# Mutating a nanobody against the response regulator MprA

The surface covered by the nanobody spans several strands of the response regulator MprA from Tautonia, together with the helices and loops beside them. It mixes aromatic and aliphatic side chains with charged residues and exposed backbone.

Target sequence (possibly one domain of the protein): MAPRLLIVEDDFTLSEVWRTVFSARGWEVSVASSVAEGLARLDPAPDYLILDLQLPDGAGEAVLRRVRDSGLKTRVAVTTGSDDASRLAALEPEALFRKPVDVVDVWRLGSLSEAG

Starting nanobody: QVQLQESGGGLVQAGGSLRLSCAASGGDLSFFNLAWFRQAPGKAREFAAGIKRRGGSTDYEDSVKGRFTISRDNAKNTMYLQMNSLKPEDTAVYYCAAATDFFDLDITRPENMQYWGKGTQVTVSS

Computed backbone of the complex, before any changes:
């Protein structure tokens, strides 16, 4: 069964890099460009979420909180321009990437998806 | 972005102790699973000790269990390896490594690590 990935990211270039890397590996990839769209795509629950905290309609933290409050098993990687590590630690994401997100880091993460 | 720097290696007599440090910059170690790997001359890089991001559970290669202790200090953005009762067969280059918890991968496998330090030499003389 292919892993399901939701990408919540309003930067089209970055979201397409994520989508391309994981789609090439056979993942089922869905993309949302806003908090509202991200929330709507949590059903059915994704296995993985890549979440930009800075979105046009609000703070991306709302999507992560919904994941946790709903008891979803989704593993979450957060991308952010903020250096507030203590605030972000309280959200307990499985990974954090500081912007700008390097294409090398995207490729590295994609390569790890095949490890096992 | 994330850069790891080992320190604390050197020459020590058998039975002695060393403490290795791994300091991180460009990223916050509290978001990573962490491990020490070692590479003896003519051998592959092999797992020595690991510490999970959540719960702090540790894992050790059998030959170092009871002698080595891995720990982390998130406030100092640093991981440590306390090595006691050192033996000549512990002679190796020691590498710190980090991986996110995103894929829930086995941290005892070097191919699952995302970031690596450059290594520090530990030499144990008899």
């Amino acid at each position: 069964m292919a892993p399901r990935l939701l990408i919540v990211e309003d930067d089209f270039t970055l979201s397409e890099v994520w989508r391309t890397v994981f789609s090439a590996r056979g993942w089922e990839v869905s993309v949302a460009s806003s908090v509202a769209e991200g929330l709507a795509r949590l059903d059915p629950a994704p296995d993985y979420l890549i979440l930009d905290l800075q979105l046009p309609d609000g703070a991306g933290e709302a999507v992560l909180r919904r994941v946790r409050d709903s008891g979803l098993k989704t593993r979450v990687a957060v991308t952010t321009g903020s250096d507030d590590a203590s605030r972000l630690a309280a959200l307990e994401p499985e990974a954090l990437f500081r912007k700008p997100v390097d294409v090398v880091d995207v490729w590295r993460l994609g390569s790890l998806s095949e490890a096992g | 972005q994330v850069q790891l720097q080992e320190s604390g290696g050197g020459l020590v007599q058998a039975g002695g102790s060393l403490r290795l440090s791994c300091a991180a910059s460009g990223g916050d170690l509290s978001f990573f699973n962490l491990a020490w790997f070692r590479q003896a001359p003519g051998k592959a890089r092999e797992f020595a000790a690991g510490i999970k991001r959540r719960g702090g559970s540790t894992d050790y290669e059998d030959s170092v269990k009871g002698r080595f202790t891995i720990s982390r200090d998130n406030a100092k953005n640093t991981m440590y390896l306390q090595m006691n009762s050192l033996k000549p067969e512990d002679t190796a280059v020691y590498y710190c490594a980090a991986a996110t918890d995103f894929f829930d991968l086995d941290i005892t496998r070097p191919e699952n690590m995302q970031y690596w330090g450059k290594g520090t030499q530990v030499t144990v003389s008899s």

All structures and changes in binding described here were computed, and none was measured. Residues are numbered sequentially along each chain, not by an antibody scheme. Each design was made from the running best, initially the starting nanobody, and compared with it.

## 1. L105D

L105D, in CDR3, was predicted to weaken binding greatly. Binder L105 had rested against target L112 and A115, and with aspartate no reliable complex could be modelled. A carboxylate is costly to remove from water and probably suited this nonpolar patch poorly. The mutation was dropped.

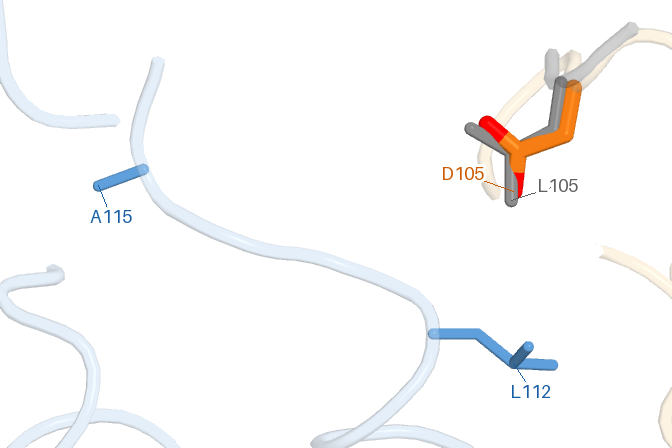
L105D beside target L112 and A115, with the old side chain gray, the new one orange and target residues blue. In every panel, a dashed line is a polar contact in that particular model; only those that persist from model to model count as bonds in the text.

## 2. F31Y, D101G and F102R

F31Y in CDR1, with D101G and F102R in CDR3, was strongly disfavored by the calculation. Binder F31 had touched target A89, P93 and L96. Binder D101 had formed a salt bridge with target R75 and backbone hydrogen bonds with R75 and E94, while binder F102 lay among target Y48, R75, V76, A77 and L109.

No dependable pose remained, and the design was discarded. Putting a charge in that largely nonpolar site was a plausible cause, but the mutations were not separated.

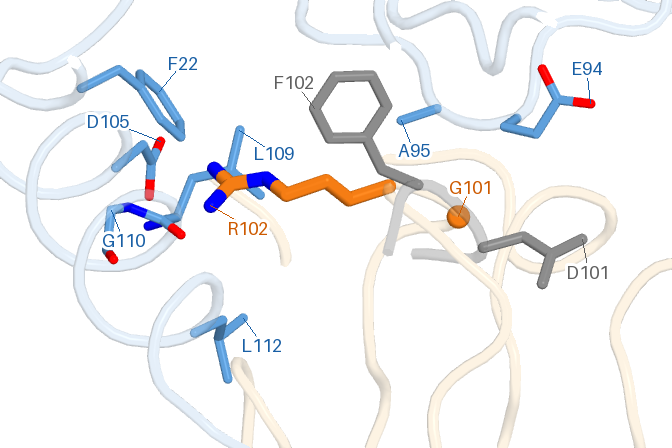
F102R and D101G overlaid on the earlier pose, near target E94, A95 and L109.

## 3. G27T

G27T, in CDR1, was expected to give a stronger binder. Neither residue made a steady contact with the target, so the contacts did not explain the gain. Threonine may have restricted a flexible loop. This design became the running best.

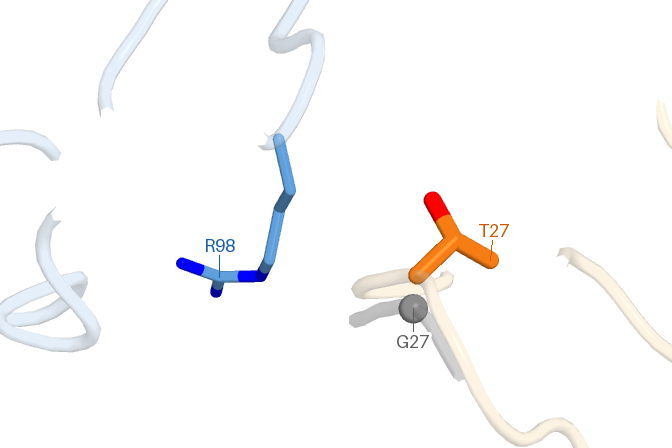
G27T, shown with target R98.

## 4. F32L and Q114L

With F32L in CDR1 and Q114L in CDR3, predicted binding was stronger. Binder position 32 had no persistent target contact before or after. Binder L114 kept the glutamine's contacts with target R108 and L112 and added F97, whose ring suits a nonpolar neighbor. Binder R54 also lost its proximity to the like-charged target R68.

The leucine at 114 offered a plausible explanation, although this design did not isolate it. Both mutations were carried forward.

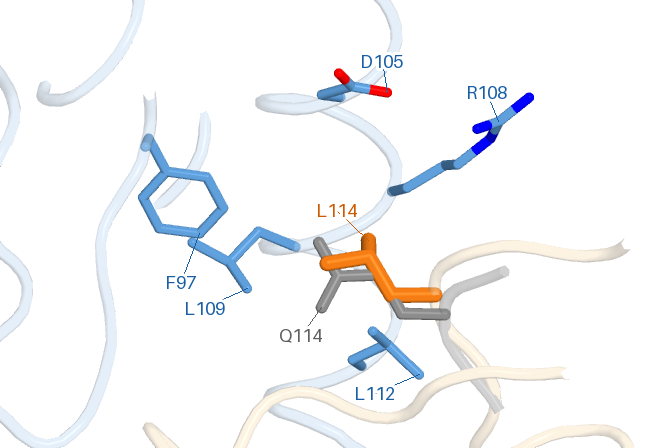
Q114L among target F97, R108 and L112.

## 5. F31Y and D101W

Combining F31Y in CDR1 with D101W in CDR3 was expected to hurt considerably. Binder F31 had contacted target P93 and L96, and binder D101 had paired with target R75. The variant could not be placed reliably and was rejected. Either a hydroxyl on a nonpolar surface or a bulky indole in place of a small acid could have been responsible.

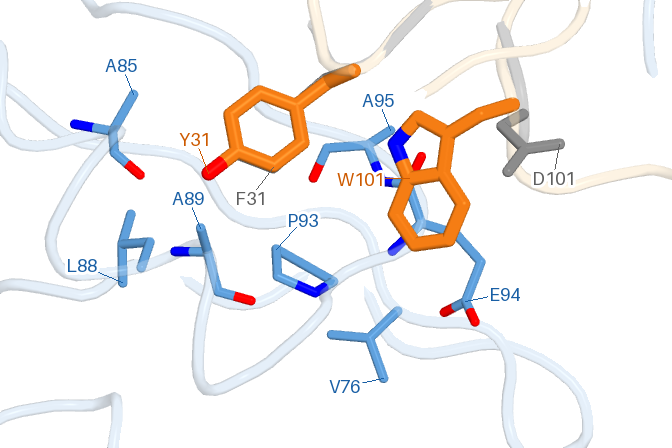
F31Y and D101W overlaid on the earlier pose, near target A89, P93 and E94.

## 6. F102Y, L105V and L114V

The CDR3 mutations F102Y, L105V and L114V were predicted to weaken binding sharply. The ring of binder F102 had been surrounded by target residues including Y48, I50, A77 and L109, which may have left little room for a hydroxyl. The shorter valines may have fallen short of target L112, which both leucines had touched. With no credible pose, these explanations remained tentative, and the running best stood.

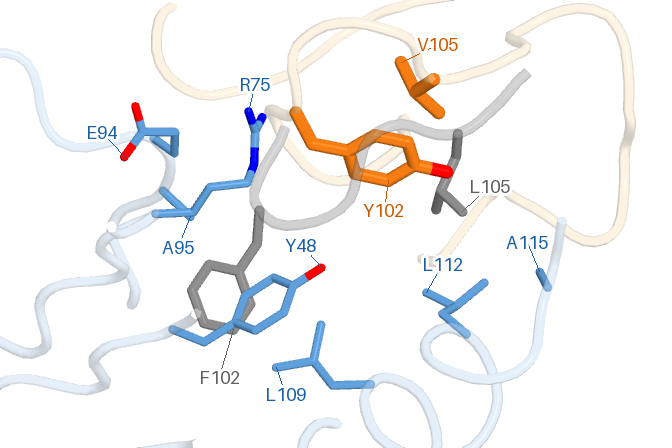
F102Y and L105V overlaid on the earlier pose, with target Y48, R75, L109 and L112.

## 7. T27G, L29I and T100Y

T27G and L29I in CDR1, together with T100Y in CDR3, were expected to make a much weaker binder. Binder T27 had only grazed target R98, binder L29 had no steady contact, and binder T100 had touched target L109. The modelled complex became unreliable. The design reversed the earlier favorable G27T and added bulk at position 100, but neither could be singled out. It was not kept.

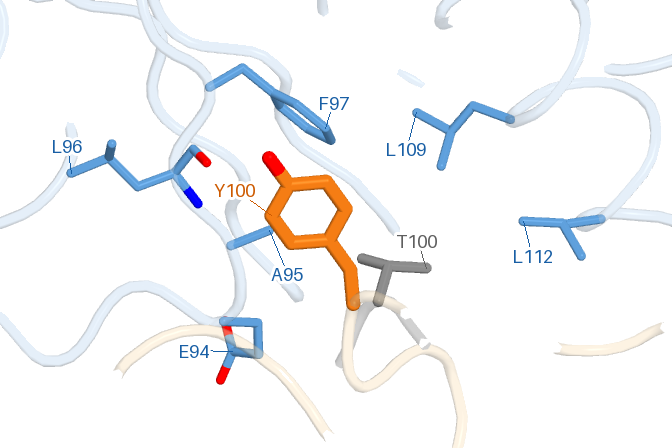
T100Y overlaid on the earlier pose, near target A95, F97 and L109.

## 8. S57G, T100Y and L114Q

Predicted binding was far weaker with S57G in CDR2 and T100Y and L114Q in CDR3. Binder position 57 made no steady contact in either form. Binder Y100 met target A95 and F97 and hydrogen-bonded to the L96 backbone, so a tyrosine could be accommodated there. However, binder Q114 lacked the leucine's contact with target F97, and binder F102 lost target I50.

These nonpolar losses may have outweighed the new contacts. The running best was unchanged.

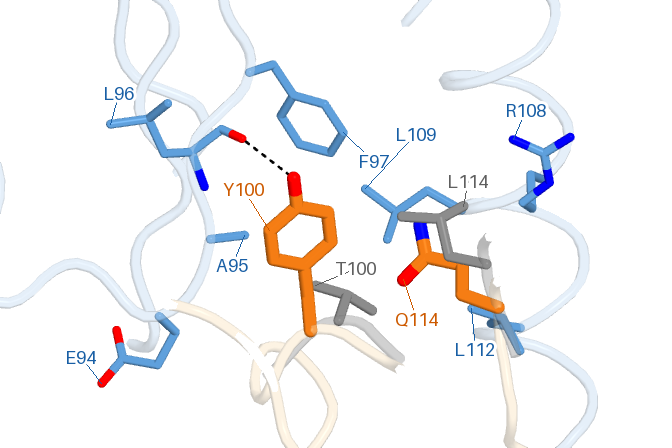
L114Q and T100Y with target A95, L96, F97, R108 and L112.

## 9. R54D, F103R and L114Y

The calculation heavily disfavored R54D in CDR2 combined with F103R and L114Y in CDR3. Binder R54 had no steady contact in the running best, whereas binder F103 sat among target F22, W27, Y48, L109, L112 and S113. Arginine probably matched that aromatic and aliphatic pocket badly, and tyrosine at 114 may have crowded target F97. No trustworthy pose emerged to distinguish these effects, and the design was set aside.

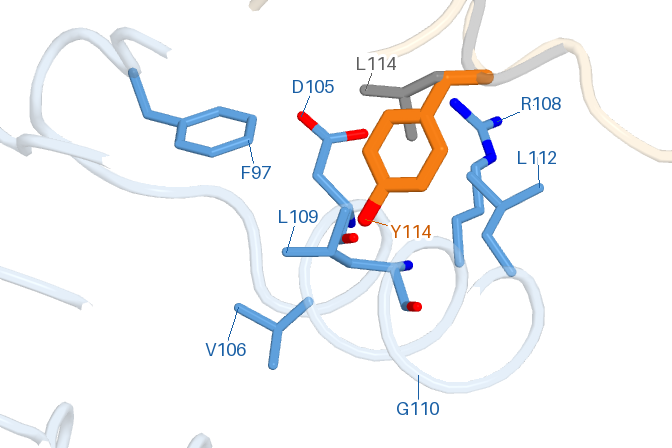
L114Y overlaid on the earlier pose, near target F97, R108 and L112.

## 10. D28E, A99K and R109D

D28E in CDR1, with A99K and R109D in CDR3, was predicted to strengthen binding. Binder D28 had only brushed target A85 and R98. Glutamate, one methylene longer, lay against A85 and formed a salt bridge with R98. Binder positions 99 and 109 had no steady target contacts before or after.

Binder D101 lost its salt bridge with target R75 but regained a backbone hydrogen bond with target E94. Binder T100 met target A95, and binder R54 again approached target R68. The longer reach of E28 may have helped, though it was not tested alone. All three mutations entered the running best.

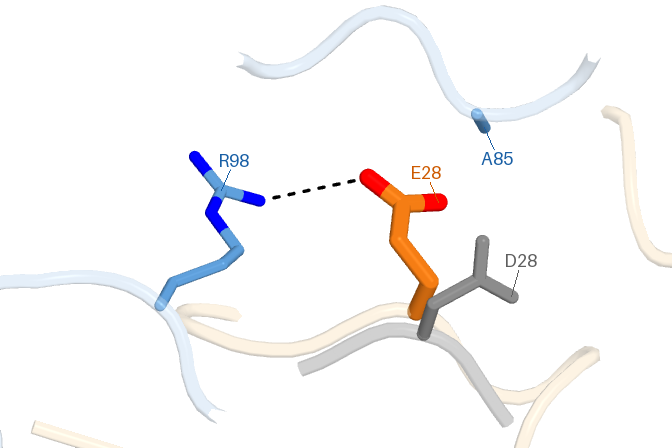
D28E beside target A85 and R98.

## 11. T27R, R53N and L114I

A much weaker binder was expected from T27R in CDR1, R53N in CDR2 and L114I in CDR3. Binder R27 gained contact with target F97 and a salt bridge with target D105. The shorter binder N53 lost the hydrogen bond to the target P93 backbone, and binder I114 no longer reached target F97. Binder E28 and F31 also lost contacts with target A85, L88 and A89.

The added charge pairing apparently did not compensate for the poorer fit, and the mutations were dropped.

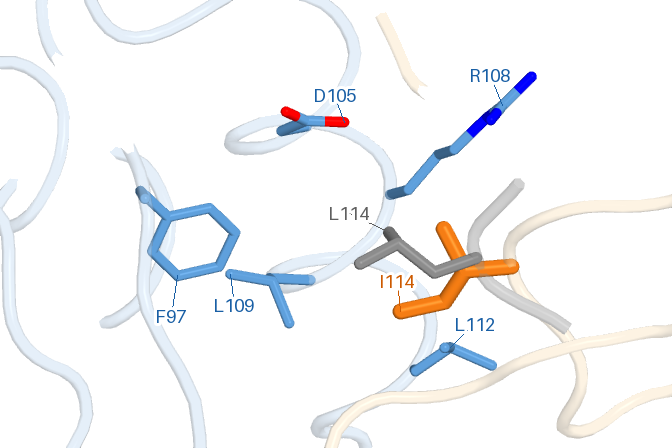
L114I with target F97, R108 and L112.

## 12. L114K

L114K, in CDR3, was expected to hurt greatly. The lysine still touched target F97 but lost the leucine's close fit against target R108 and L112, and it brought a positive charge near R108. The backbone hydrogen bond from binder E111 to that arginine also disappeared. Repulsion and lost nonpolar contact were the likely causes. Leucine was retained.

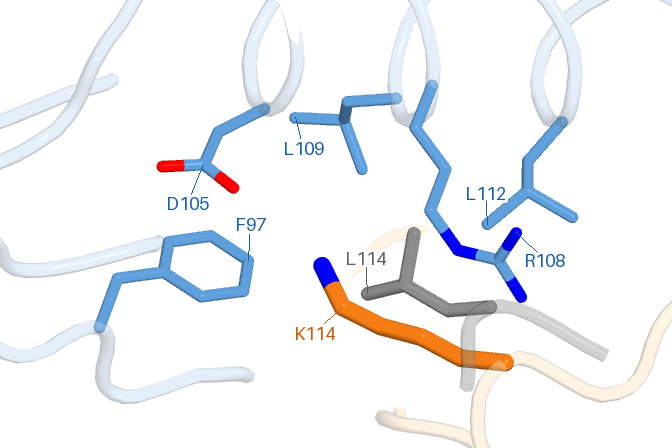
L114K near target F97, R108 and L112.

## 13. F102Y and F103L

Predicted binding fell steeply with F102Y and F103L in CDR3. The two phenylalanines had occupied adjoining sites, both bordered by target Y48 and L109, and the variant had no reliable pose. Tyrosine added a polar group to the first site, while leucine probably underfilled the second. Their separate effects were unresolved, and neither was kept.

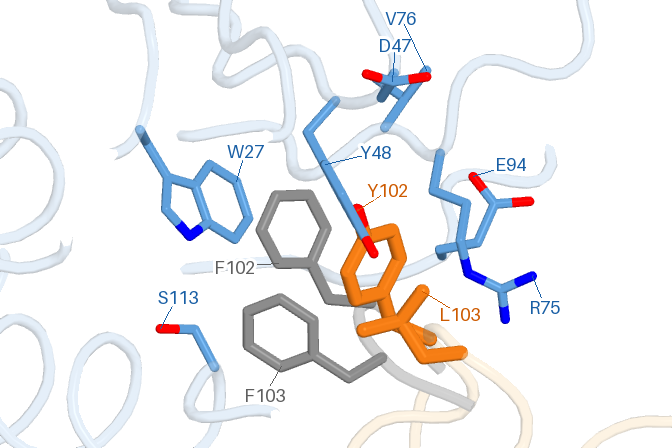
F102Y and F103L overlaid on the earlier pose, with target W27, Y48, R75 and V76.

## 14. P110N

P110N, in CDR3, was strongly disfavored by the calculation. Binder P110 had only skimmed target R108, and asparagine made no steady contact. Elsewhere, binder D101 recovered its salt bridge with target R75, but the backbone hydrogen bonds from binder D101 to target E94 and from binder E111 to target R108 were lost. Binder T100 also left target A95.

Proline restricts the backbone and may have held the loop in shape. It stayed in the running best.

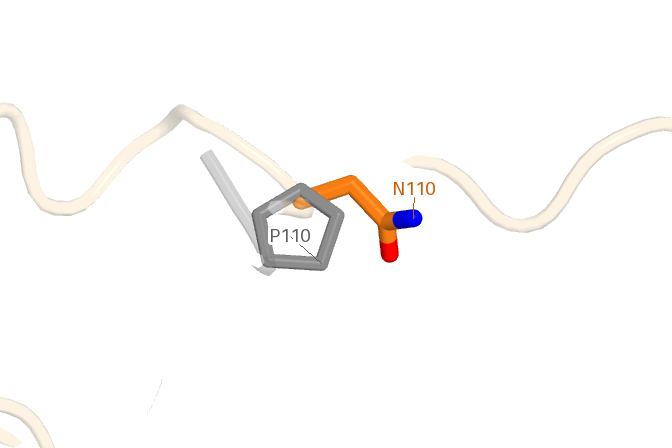
P110N, with no target residue close enough to be drawn.

## 15. R53W, K99A and M113I

R53W in CDR2, with K99A and M113I in CDR3, was predicted to weaken binding substantially. Binder W53 lay against target P93 and E94 but lacked the arginine's hydrogen bond to the P93 backbone. Binder I113 lost the methionine's backbone hydrogen bond to target R108, and position 99 remained without steady contact. Binder R54 traded a hydrogen bond to the target E92 backbone for a salt bridge with that residue.

The lost hydrogen bonds may have mattered, but no single mutation could be blamed. The design was rejected.

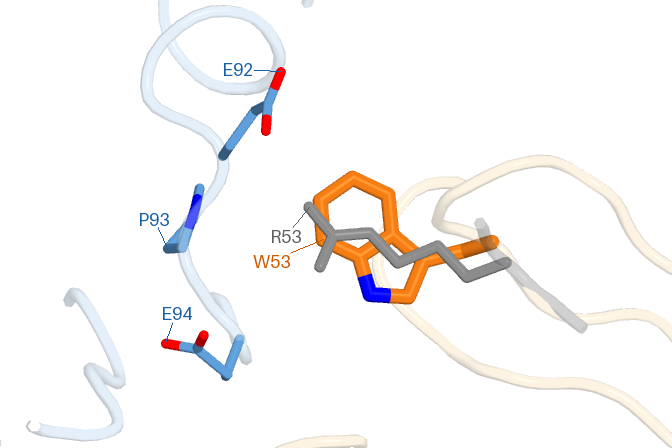
R53W beside target E92, P93 and E94.

## 16. F103Y

F103Y, in CDR3, was expected to yield a far weaker binder. Binder F103 had fitted among target F22, W27, Y48, L109, L112 and S113, and adding only a hydroxyl left no dependable model of the complex. The pocket probably lacked the space or a suitable hydrogen-bond partner for it. Phenylalanine was kept.

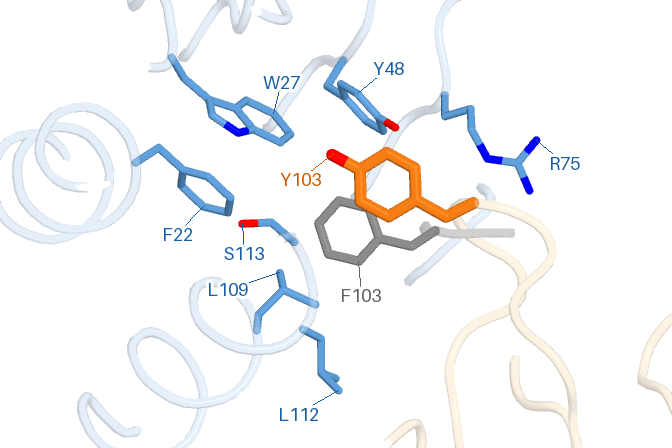
F103Y overlaid on the earlier pose, among target F22, W27, Y48, L109 and L112.

## What the predictions favor against MprA

Design 10 was the best overall, carrying G27T, D28E, F32L, A99K, R109D and Q114L. Its interface was modelled with confidence, and its predicted binding was far stronger than that of the starting nanobody.

Final sequence: QVQLQESGGGLVQAGGSLRLSCAASGTELSFLNLAWFRQAPGKAREFAAGIKRRGGSTDYEDSVKGRFTISRDNAKNTMYLQMNSLKPEDTAVYYCAAKTDFFDLDITDPENMLYWGKGTQVTVSS

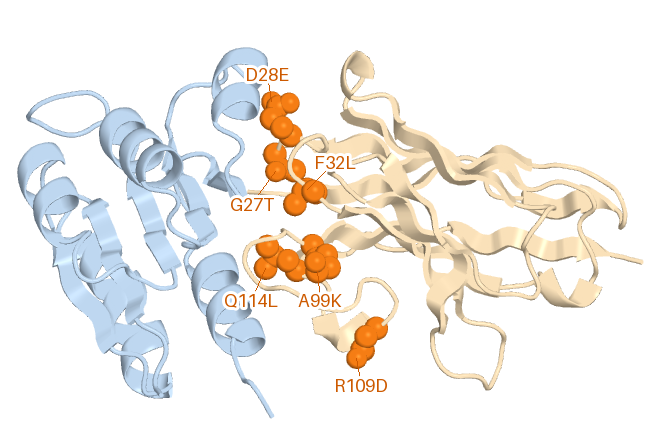
The final complex, with the target pale blue, the binder pale orange and side chains that differ from the start as orange spheres.

The predictions favored a nonpolar CDR3 core. Binder F103 filled the pocket by target F22 and W27, F102 lay against the strands bearing target Y48, I50 and A77, and L105 covered target L112. Leucine suited binder position 114, between target F97, R108 and L112. In CDR1, binder F31 covered target L88, A89, P93 and L96. The evidence for F31 and F102 came only from combined mutations.

Around this core, the favored design had an acid at binder position 28 long enough to reach target R98, and arginines at 53 and 54 that bonded to the target's E92–E94 loop. The backbones of binder D101 and F102 bonded to target R75, and those of binder E111 and M113 to target R108. Threonine at binder position 27 and proline at 110 were preferred despite little direct contact, possibly for their effect on loop shape.

The changes to avoid, according to the calculation, were a hydroxyl at binder position 103, an acid at 105, a positive charge at 114 and replacing P110 with asparagine. Extra salt bridges did not rescue designs that lost nonpolar contacts or backbone hydrogen bonds.